Biochemist: The target is the toxin HicA from Campylobacterales: MASKDKLLKRIQNNPKAVSFADLQKLLEYNGFVLDRVKGSHHTFYKGDITFTIPYRKPVKEIYVKIALKFIQGDNQ

The starting binder is a nanobody, numbered sequentially along its chain rather than by an antibody scheme: QVQLVESGGGLVQPGRSLRLSCAASGYTYSIYYEAWYRQAPGKQRELVASIISRVSPDYADSVKGRFTISRDNGKNTVYLQMNSLKPEDTAVYYCNVNAEDYWGQGTQVTVSS

The two are predicted to dock like this:
Amino acid sequence: MASKDKLLKRIQNNPKAVSFADLQKLLEYNGFVLDRVKGSHHTFYKGDITFTIPYRKPVKEIYVKIALKFIQGDNQ
Amino acid sequence: QVQLVESGGGLVQPGRSLRLSCAASGYTYSIYYEAWYRQAPGKQRELVASIISRVSPDYADSVKGRFTISRDNGKNTVYLQMNSLKPEDTAVYYCNVNAEDYWGQGTQVTVSS
């Protein structure tokens, strides 16, 4: 099982305890590019999708769930 | 400075409709998430409906088929069309953008016979 698949499974199993570094890796594995950082806010893009995430330890669950929806579409 | 202004609430009889509006200003990031929450007295604020860019709208089970979230093209305005209103829909309704901790005063919806 590839390391990106293990990362995705770990995040799906516990979206309340996701580090910013792990969420960034997940996004980058799925074609998102970090565009800019302003204060705590990190803006990623993929095509015409733009997604800005405030840094936090851990990342707020809502941003993890939104990221999963971008990566997996409407399946969840 | 971010401002959210909710409007369109009121007192209506059960079975009637209301359309809520939310105007967002002062936000400098691209808006990719818009949501309506509601809070009844003595209860926690709960998610009612949300839109994520390029993803189908999502709804709380209690409002599916009755409420519709939408947005205005070219404006930072989000709407909640509320049909077949019930007394249990009585609450203050709040909009939210990008899941940030910015909240307006909300708009009161009261459904009573």
């Amino acid at each position: 099982m590839a390391s990106k698949d293990k990362l995705l499974k770990r995040i799906q199993n516990n979206p309340k305890a996701v580090s910013f570094a792990d969420l960034q890796k997940l996004l980058e594995y799925n074609g998102f590019v970090l565009d800019r950082v302003k204060g705590s806010h990190h803006t990623f893009y993929k095509g015409d999708i733009t997604f800005t995430i405030p840094y936090r330890k851990p990342v707020k669950e809502i941003y993890v769930k939104i990221a999963l929806k971008f990566i997996q579409g409407d399946n969840q | 400075q971010v401002q959210l202004v909710e409007s369109g609430g009121g007192l209506v009889q059960p079975g009637r409709s209301l359309r809520l509006s939310c105007a967002a200003s002062g936000y400098t990031y691209s808006i990719y998430y818009e949501a309506w929450y509601r809070q009844a007295p003595g209860k926690q604020r709960e998610l009612v409906a949300s839109i994520i860019s390029r993803v189908s709208p999502d709804y709380a089970d209690s409002v599916k088929g009755r409420f519709t979230i939408s947005r205005d093209n070219g404006k930072n305005t989000v709407y909640l069309q509320m049909n077949s209103l019930k007394p249990e829909d009585t609450a203050v309704y709040y909009c939210n953008v990008n899941a940030e901790d910015y909240w307006g005063q909300g708009t009161q919806v009261t459904v009573s016979s």

How does it sit?

Structural biologist: Every structure and binding outcome here is computed, with nothing measured experimentally. The nanobody covers a site where strands meet a helical surface. In CDR1, Y29 lies against target H41 and T52, S30 against target T50, and Y33 against target I62 and I66. Binder Y32 contacts target F51, T52, I66 and F70, and hydrogen-bonds to the T52 backbone.

In CDR2, I52 meets target I66, K69 and F70, while R54 touches target I49 and forms a salt bridge with target D48. In CDR3, the backbones of N98 and A99 hydrogen-bond to target Y63, and E100 hydrogen-bonds to target H41. Each variant is compared with the best design so far, the template.

Biochemist: What does T28E+Y33W do to the nanobody?

Structural biologist: It is predicted to improve binding and becomes the template. Binder T28 has no steady partner, whereas E28 reaches target K38 and pairs with its positive charge. W33 covers target I62 and I66 as the tyrosine does. Binder A99 also gains a backbone hydrogen bond to target K60, and R54 leaves target I49. The salt bridge is a plausible cause, but the mutations arrive together.

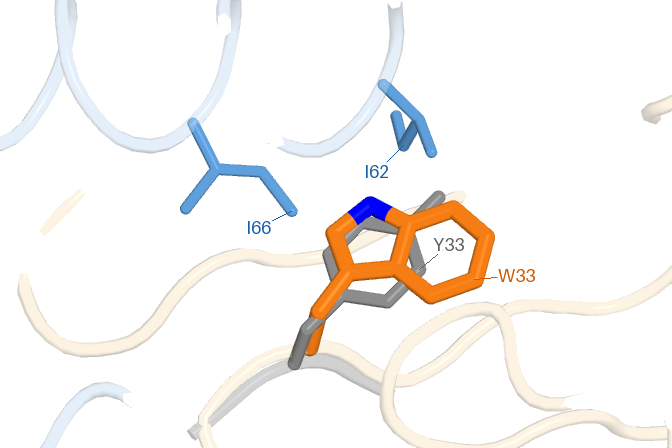
Y33W beside target I62 and I66, with the old side chain gray, the new one orange and target residues blue. Dashes in these pictures mark polar contacts in a single prediction; the text counts only contacts that most of the models share.

Biochemist: What about Y32Q?

Structural biologist: That scores far below the template. Glutamine hydrogen-bonds to the target T50 backbone and keeps F70, but gives up target F51, T52 and I66, along with the bond to the T52 backbone. A slim polar side chain probably cannot replace a ring spanning strand and helix.

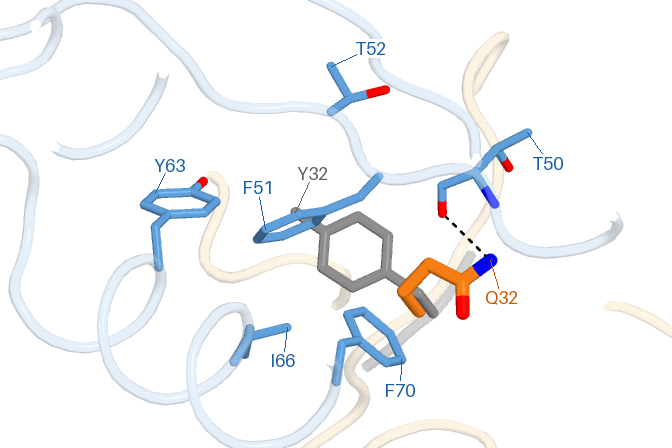
Y32Q with target T50, F51, T52, Y63, I66 and F70.

Biochemist: And I52L, in CDR2?

Structural biologist: It is superior by the score, so L52 is carried forward. Both side chains meet target I66, K69 and F70, so the contacts don't explain the gain. Leucine branches farther from the backbone and may fit this largely nonpolar surface more comfortably.

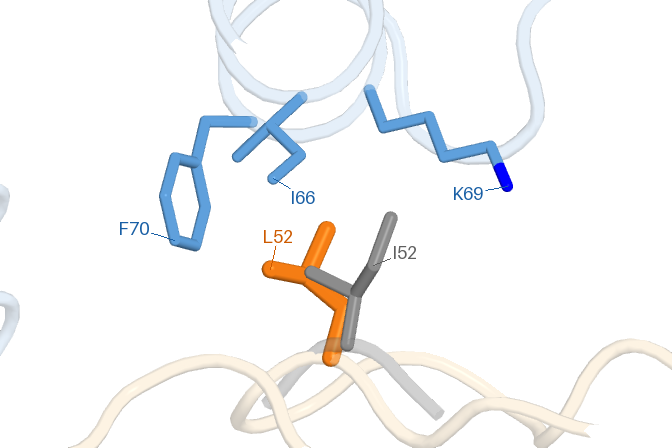
I52L against target I66, K69 and F70.

Biochemist: How does E28N+Y29W+S30G+N98R fare?

Structural biologist: It is expected to reduce affinity greatly, and no reliable complex emerges. It alters the binder residues facing target K38, H41, T52, T50 and Y63 all at once, so no single mutation can be blamed.

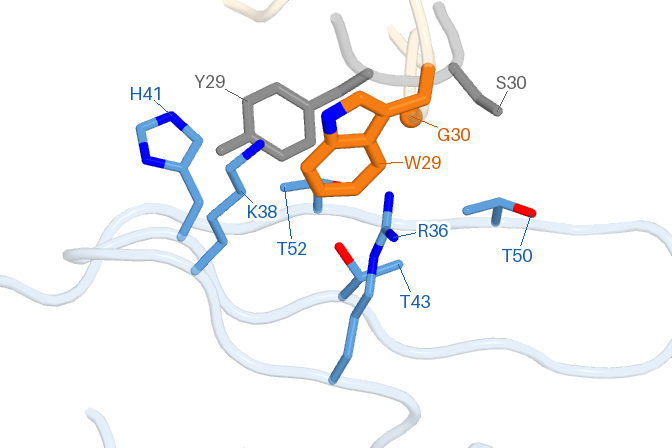
Y29W and S30G overlaid on the template's pose, near target R36, K38, H41, T43, T50 and T52.

Biochemist: What happens with Y29F+S53I?

Structural biologist: It scores about level with the template, which stays. Binder F29 keeps target H41 and T52 and adds K38. In CDR2, S53 only grazes target F70, while the larger, nonpolar I53 rests against it. Either both mutations are neutral or their effects cancel.

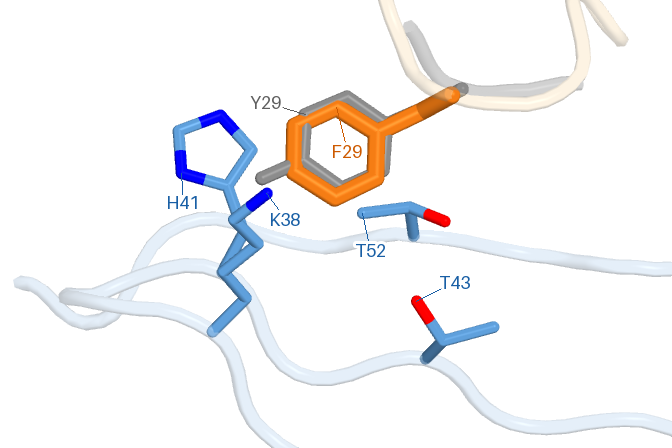
Y29F among target K38, H41, T43 and T52.

Biochemist: And Y29E+R54L?

Structural biologist: The pair is predicted to impair binding severely. Binder E29 forms a salt bridge with target R36 and keeps T52, but leaves H41. Binder L54 keeps target I49 but cannot pair with D48. The new charge pair apparently fails to make up for losing a ring and the old salt bridge.

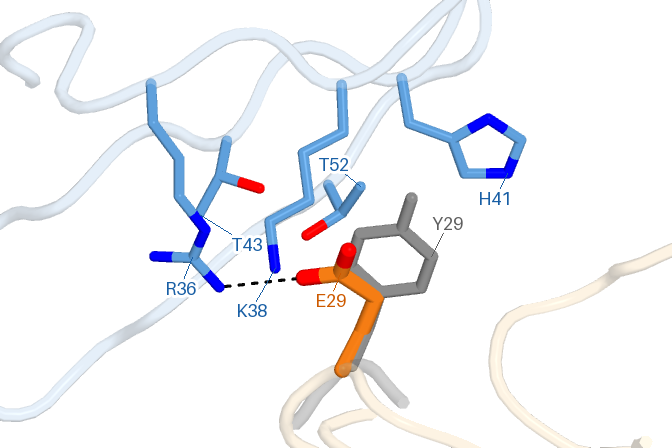
Y29E with target R36, K38, H41, T43 and T52.

Biochemist: Take Y29F+S30W+Y32P+L52I.

Structural biologist: That is far inferior by the score, with no dependable placement on the target. Proline removes the binder's ring at 32 and constrains the backbone, and tryptophan may crowd target T50, but these are guesses among simultaneous changes.

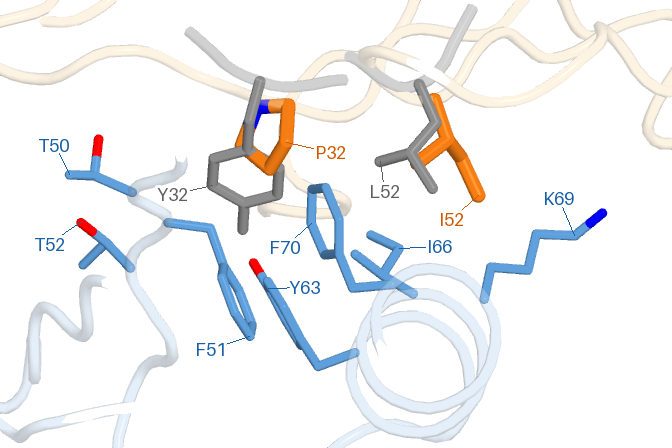
Y32P and L52I with target T50, F51, T52, Y63, I66, K69 and F70.

Biochemist: What does Y29F do alone?

Structural biologist: It scores far below the template. Binder F29 again meets target K38, H41 and T52, while binder E100 no longer rests against H41. That seems little to explain so large a drop. Since Y29F+S53I holds level, I infer that I53 offsets a cost of removing the hydroxyl.

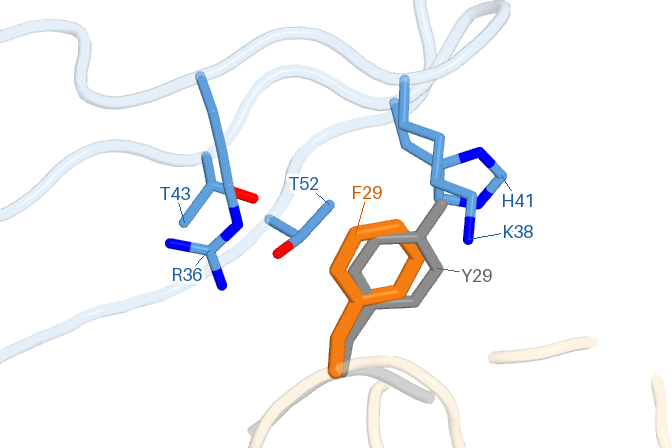
Y29F beside target R36, K38, H41, T43 and T52.

Biochemist: And Y29F+Y32V?

Structural biologist: A large reduction in affinity is expected, and the binding geometry is uncertain. Y29F alone still gives a defined complex, which points to Y32V as a further liability. Valine is nonpolar but probably too short to reach from target F51 and T52 to I66 and F70.

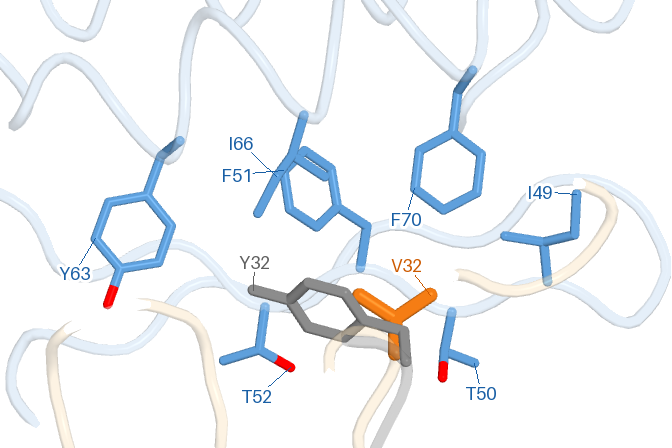
Y32V with target I49, T50, F51, T52, Y63, I66 and F70.

Biochemist: What about S53G+D58S, both in CDR2?

Structural biologist: This variant is inferior by the score. Binder G53 loses serine's faint touch on target F70, and S58 loses the salt bridge that D58 makes with target K69. The missing charge pair is the more obvious suspect, though glycine could also loosen the loop.

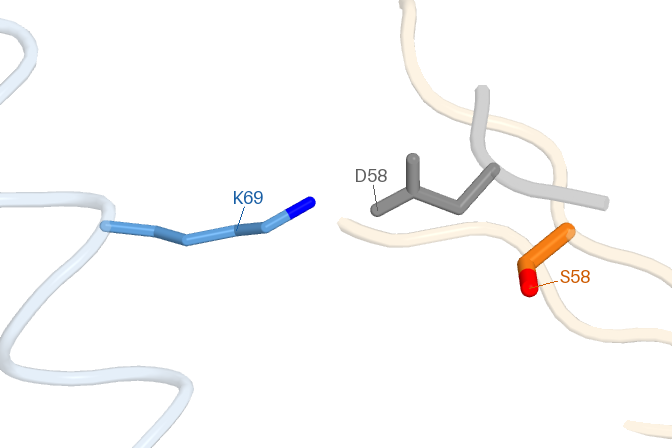
D58S near target K69.

Biochemist: Suppose the tyrosine returns, with W33Y.

Structural biologist: The score is essentially unchanged, and the template keeps W33. Either ring lies against target I66, so tryptophan's extra bulk seems unnecessary. This suggests that T28E supplies most of the earlier gain from T28E+Y33W.

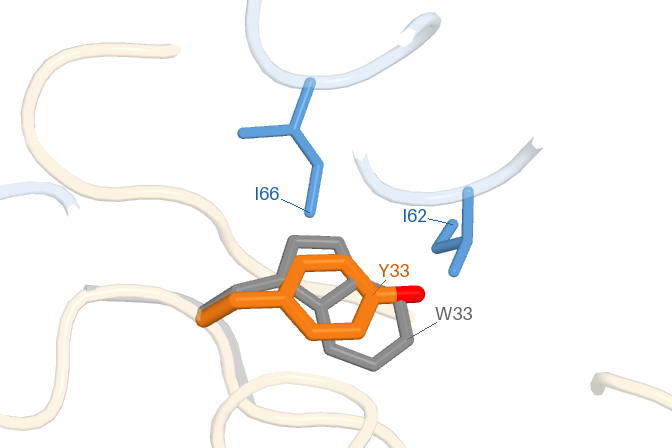
W33Y next to target I62 and I66.

Biochemist: How about E28T+Y32V+W33Y+S53I?

Structural biologist: It is predicted to impair binding heavily, and its position on the target is unresolved. W33Y is neutral alone, and S53I appears helpful beside F29. Suspicion therefore falls on losing the binder's Y32 ring and E28's salt bridge to target K38.

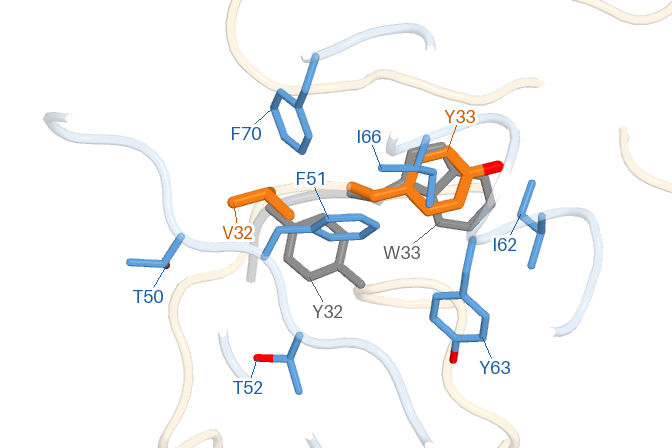
Y32V and W33Y with target T50, F51, T52, I62, Y63, I66 and F70.

Biochemist: And Y29I+S30A+Y32F+R54L?

Structural biologist: It scores far below the template. Binder I29 keeps target T52 but not H41, A30 still meets target T50, and L54 touches target D48 and I49 without a salt bridge. Binder F32 retains target F51, T52 and I66, but loses F70 and the hydrogen bond to the T52 backbone. That hints at a role for tyrosine's hydroxyl, although the losses cannot be weighed separately.

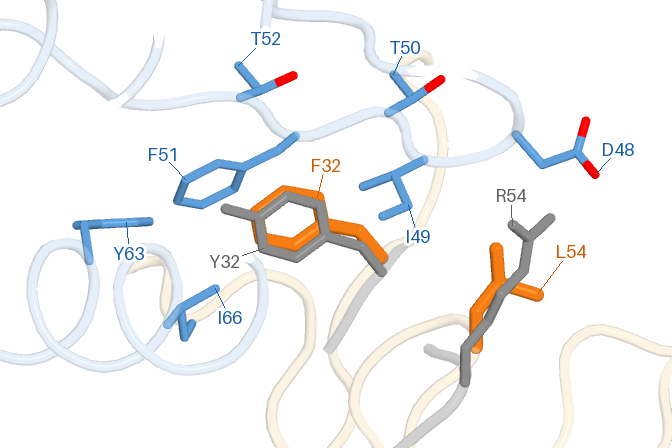
Y32F and R54L with target D48, I49, T50, F51, T52, Y63 and I66.

Biochemist: What comes of Y29K+Y32W?

Structural biologist: The combination is expected to reduce affinity sharply. Binder K29 finds no steady partner. W32 meets target T50, F51, T52 and I66, but lacks the F70 contact and the backbone hydrogen bond. The nanobody shifts: E100 gains a salt bridge to target K60, while E28, S30 and N98 lose their links to target K38, T50 and Y63. The larger ring, the lysine or both may displace it.

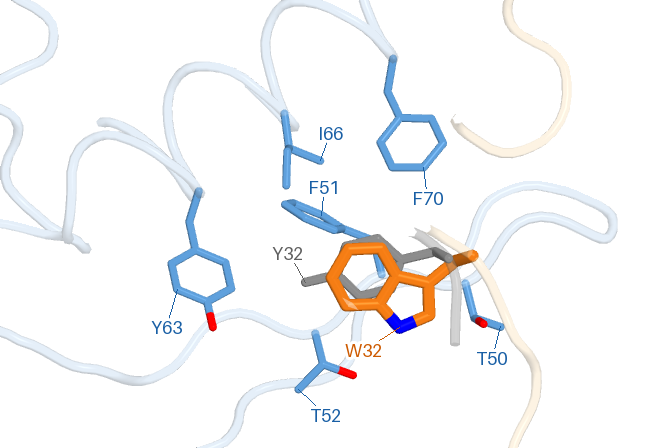
Y32W among target T50, F51, T52, Y63, I66 and F70.

Biochemist: And Y29N+L52I?

Structural biologist: By the score, it is much inferior. Binder N29 trades target H41 and T52 for a hydrogen bond to R36, and binder S30 and E100 no longer rest against target T50 and H41. Binder I52 keeps leucine's partners but undoes an earlier gain, so both mutations probably contribute.

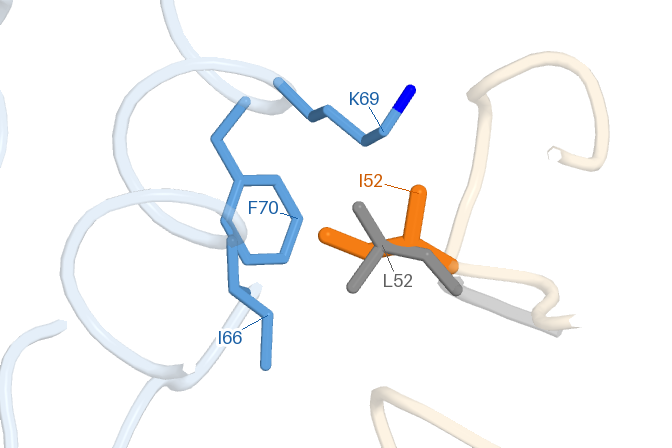
L52I against target I66, K69 and F70.

Biochemist: What does Y29K do by itself?

Structural biologist: It is predicted to impair binding greatly. The lysine only brushes target H41, and its neighbours suffer too: binder E28 loses its salt bridge to target K38, S30 leaves target T50, and Y32 stops resting against target T52. The ring at 29 may help seat all of CDR1, and a positive charge probably sits poorly near target R36 and K38.

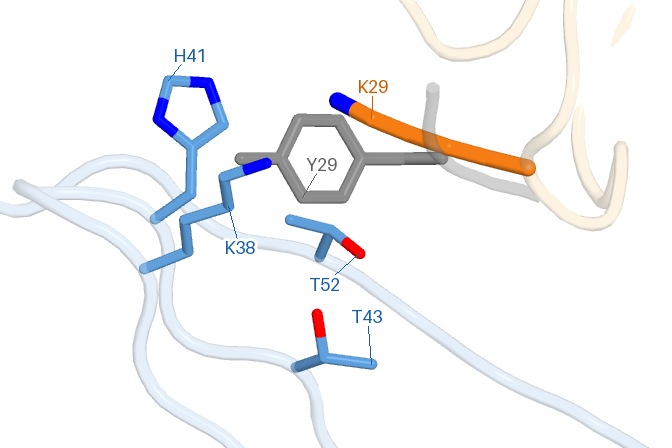
Y29K with target K38, H41, T43 and T52.

Biochemist: How does Y29H+Y32N+R54K+A99V turn out?

Structural biologist: It scores far below the template and yields no trustworthy arrangement. Both CDR1 tyrosines become smaller polar residues, while the binder residues facing target D48, I62 and Y63 also change. Y32N may fail as Y32Q does, but nothing isolates it.

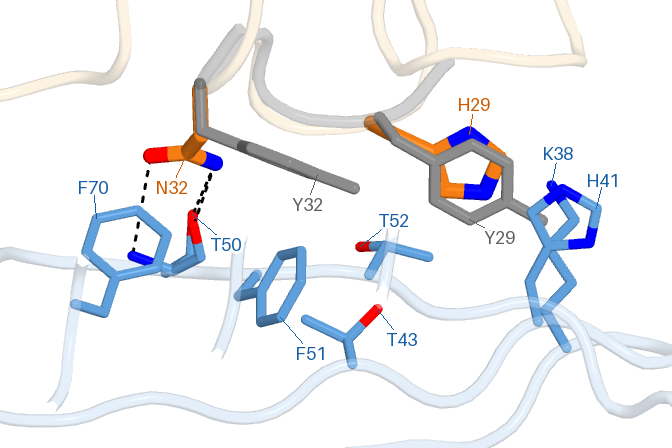
Y32N and Y29H with target K38, H41, T43, T50, F51, T52 and F70.

Biochemist: What about Y29F+E34M+S53I+S56G?

Structural biologist: It is expected to enhance affinity and becomes the template. Binder F29 meets target K38, H41 and T52, and I53 now lies against target I49 as well as F70. Binder positions 34 and 56 make no steady target contact before or after. Yet Y29F+S53I only holds level, so E34M, S56G or both appear to help indirectly, perhaps by changing how the loops settle.

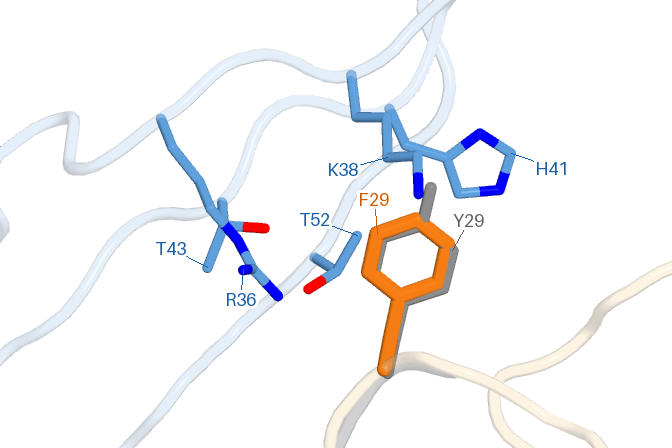
Y29F with target R36, K38, H41, T43 and T52.

Biochemist: And E28R+S30A+L52Y+V55I on that template?

Structural biologist: It is far inferior by the score. Binder R28 loses the salt bridge to target K38, as like charges would, and A30 leaves target T50. Binder Y52 gains target I62 but loses F70, while I55 presses against target K69 and F70, which valine only skims. The nanobody shifts, with E100 pairing with target K60, and F29, W33 and I53 leaving target T52, I66 and I49 respectively. Charge reversal and extra bulk are both plausible causes.

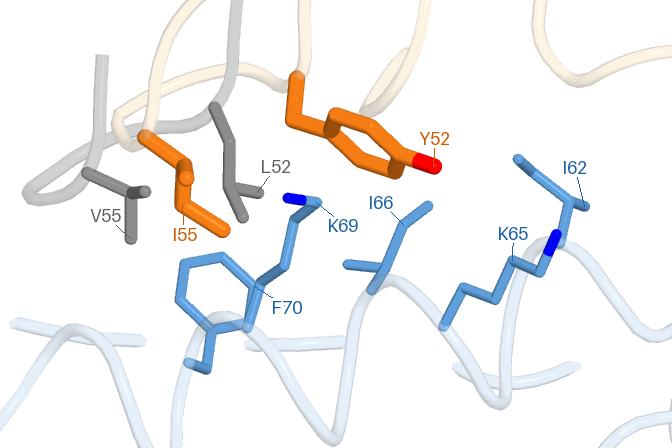
L52Y and V55I with target I62, K65, I66, K69 and F70.

Biochemist: Which design is best overall?

Structural biologist: The one carrying T28E+Y29F+Y33W+E34M+I52L+S53I+S56G. It scores far above the start, and its interface is predicted with confidence.

Its sequence is: QVQLVESGGGLVQPGRSLRLSCAASGYEFSIYWMAWYRQAPGKQRELVASILIRVGPDYADSVKGRFTISRDNGKNTVYLQMNSLKPEDTAVYYCNVNAEDYWGQGTQVTVSS

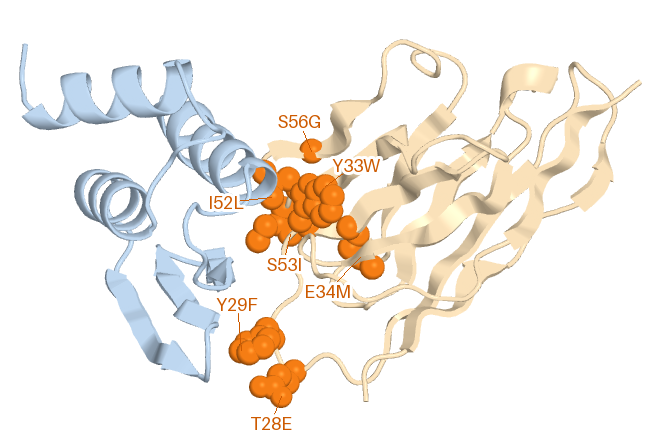
The whole final complex, with the target pale blue, the binder pale orange and side chains that differ from the start as orange spheres.

Biochemist: So what does this target want from a binder?

Structural biologist: The predictions favor a nonpolar centre with matched charges around it. Binder position 32 wants tyrosine, which spans target F51, T52, I66 and F70 and hydrogen-bonds to the T52 backbone. Every variant replacing it scores far lower, though only Y32Q tests that alone. Position 29 wants an aromatic ring against target H41 and T52: tyrosine, or phenylalanine when I53 accompanies it.

On the target's helical surface, leucine is preferred to isoleucine at binder 52, and either tyrosine or tryptophan serves at 33. Isoleucine at 53 covers target I49 and F70. M34 and G56 are favored together, for reasons the contacts don't reveal.

Around that centre, the predictions favor keeping binder E28 opposite target K38, R54 opposite D48, and D58 opposite K69, although each is changed only alongside other mutations. The best design also retains binder S30 against target T50 and the CDR3 contacts with target H41, I62 and Y63. Avoid charged or small polar residues at binder 29, a positive charge at 28, and giving up a well-seated ring for a new hydrogen bond or salt bridge.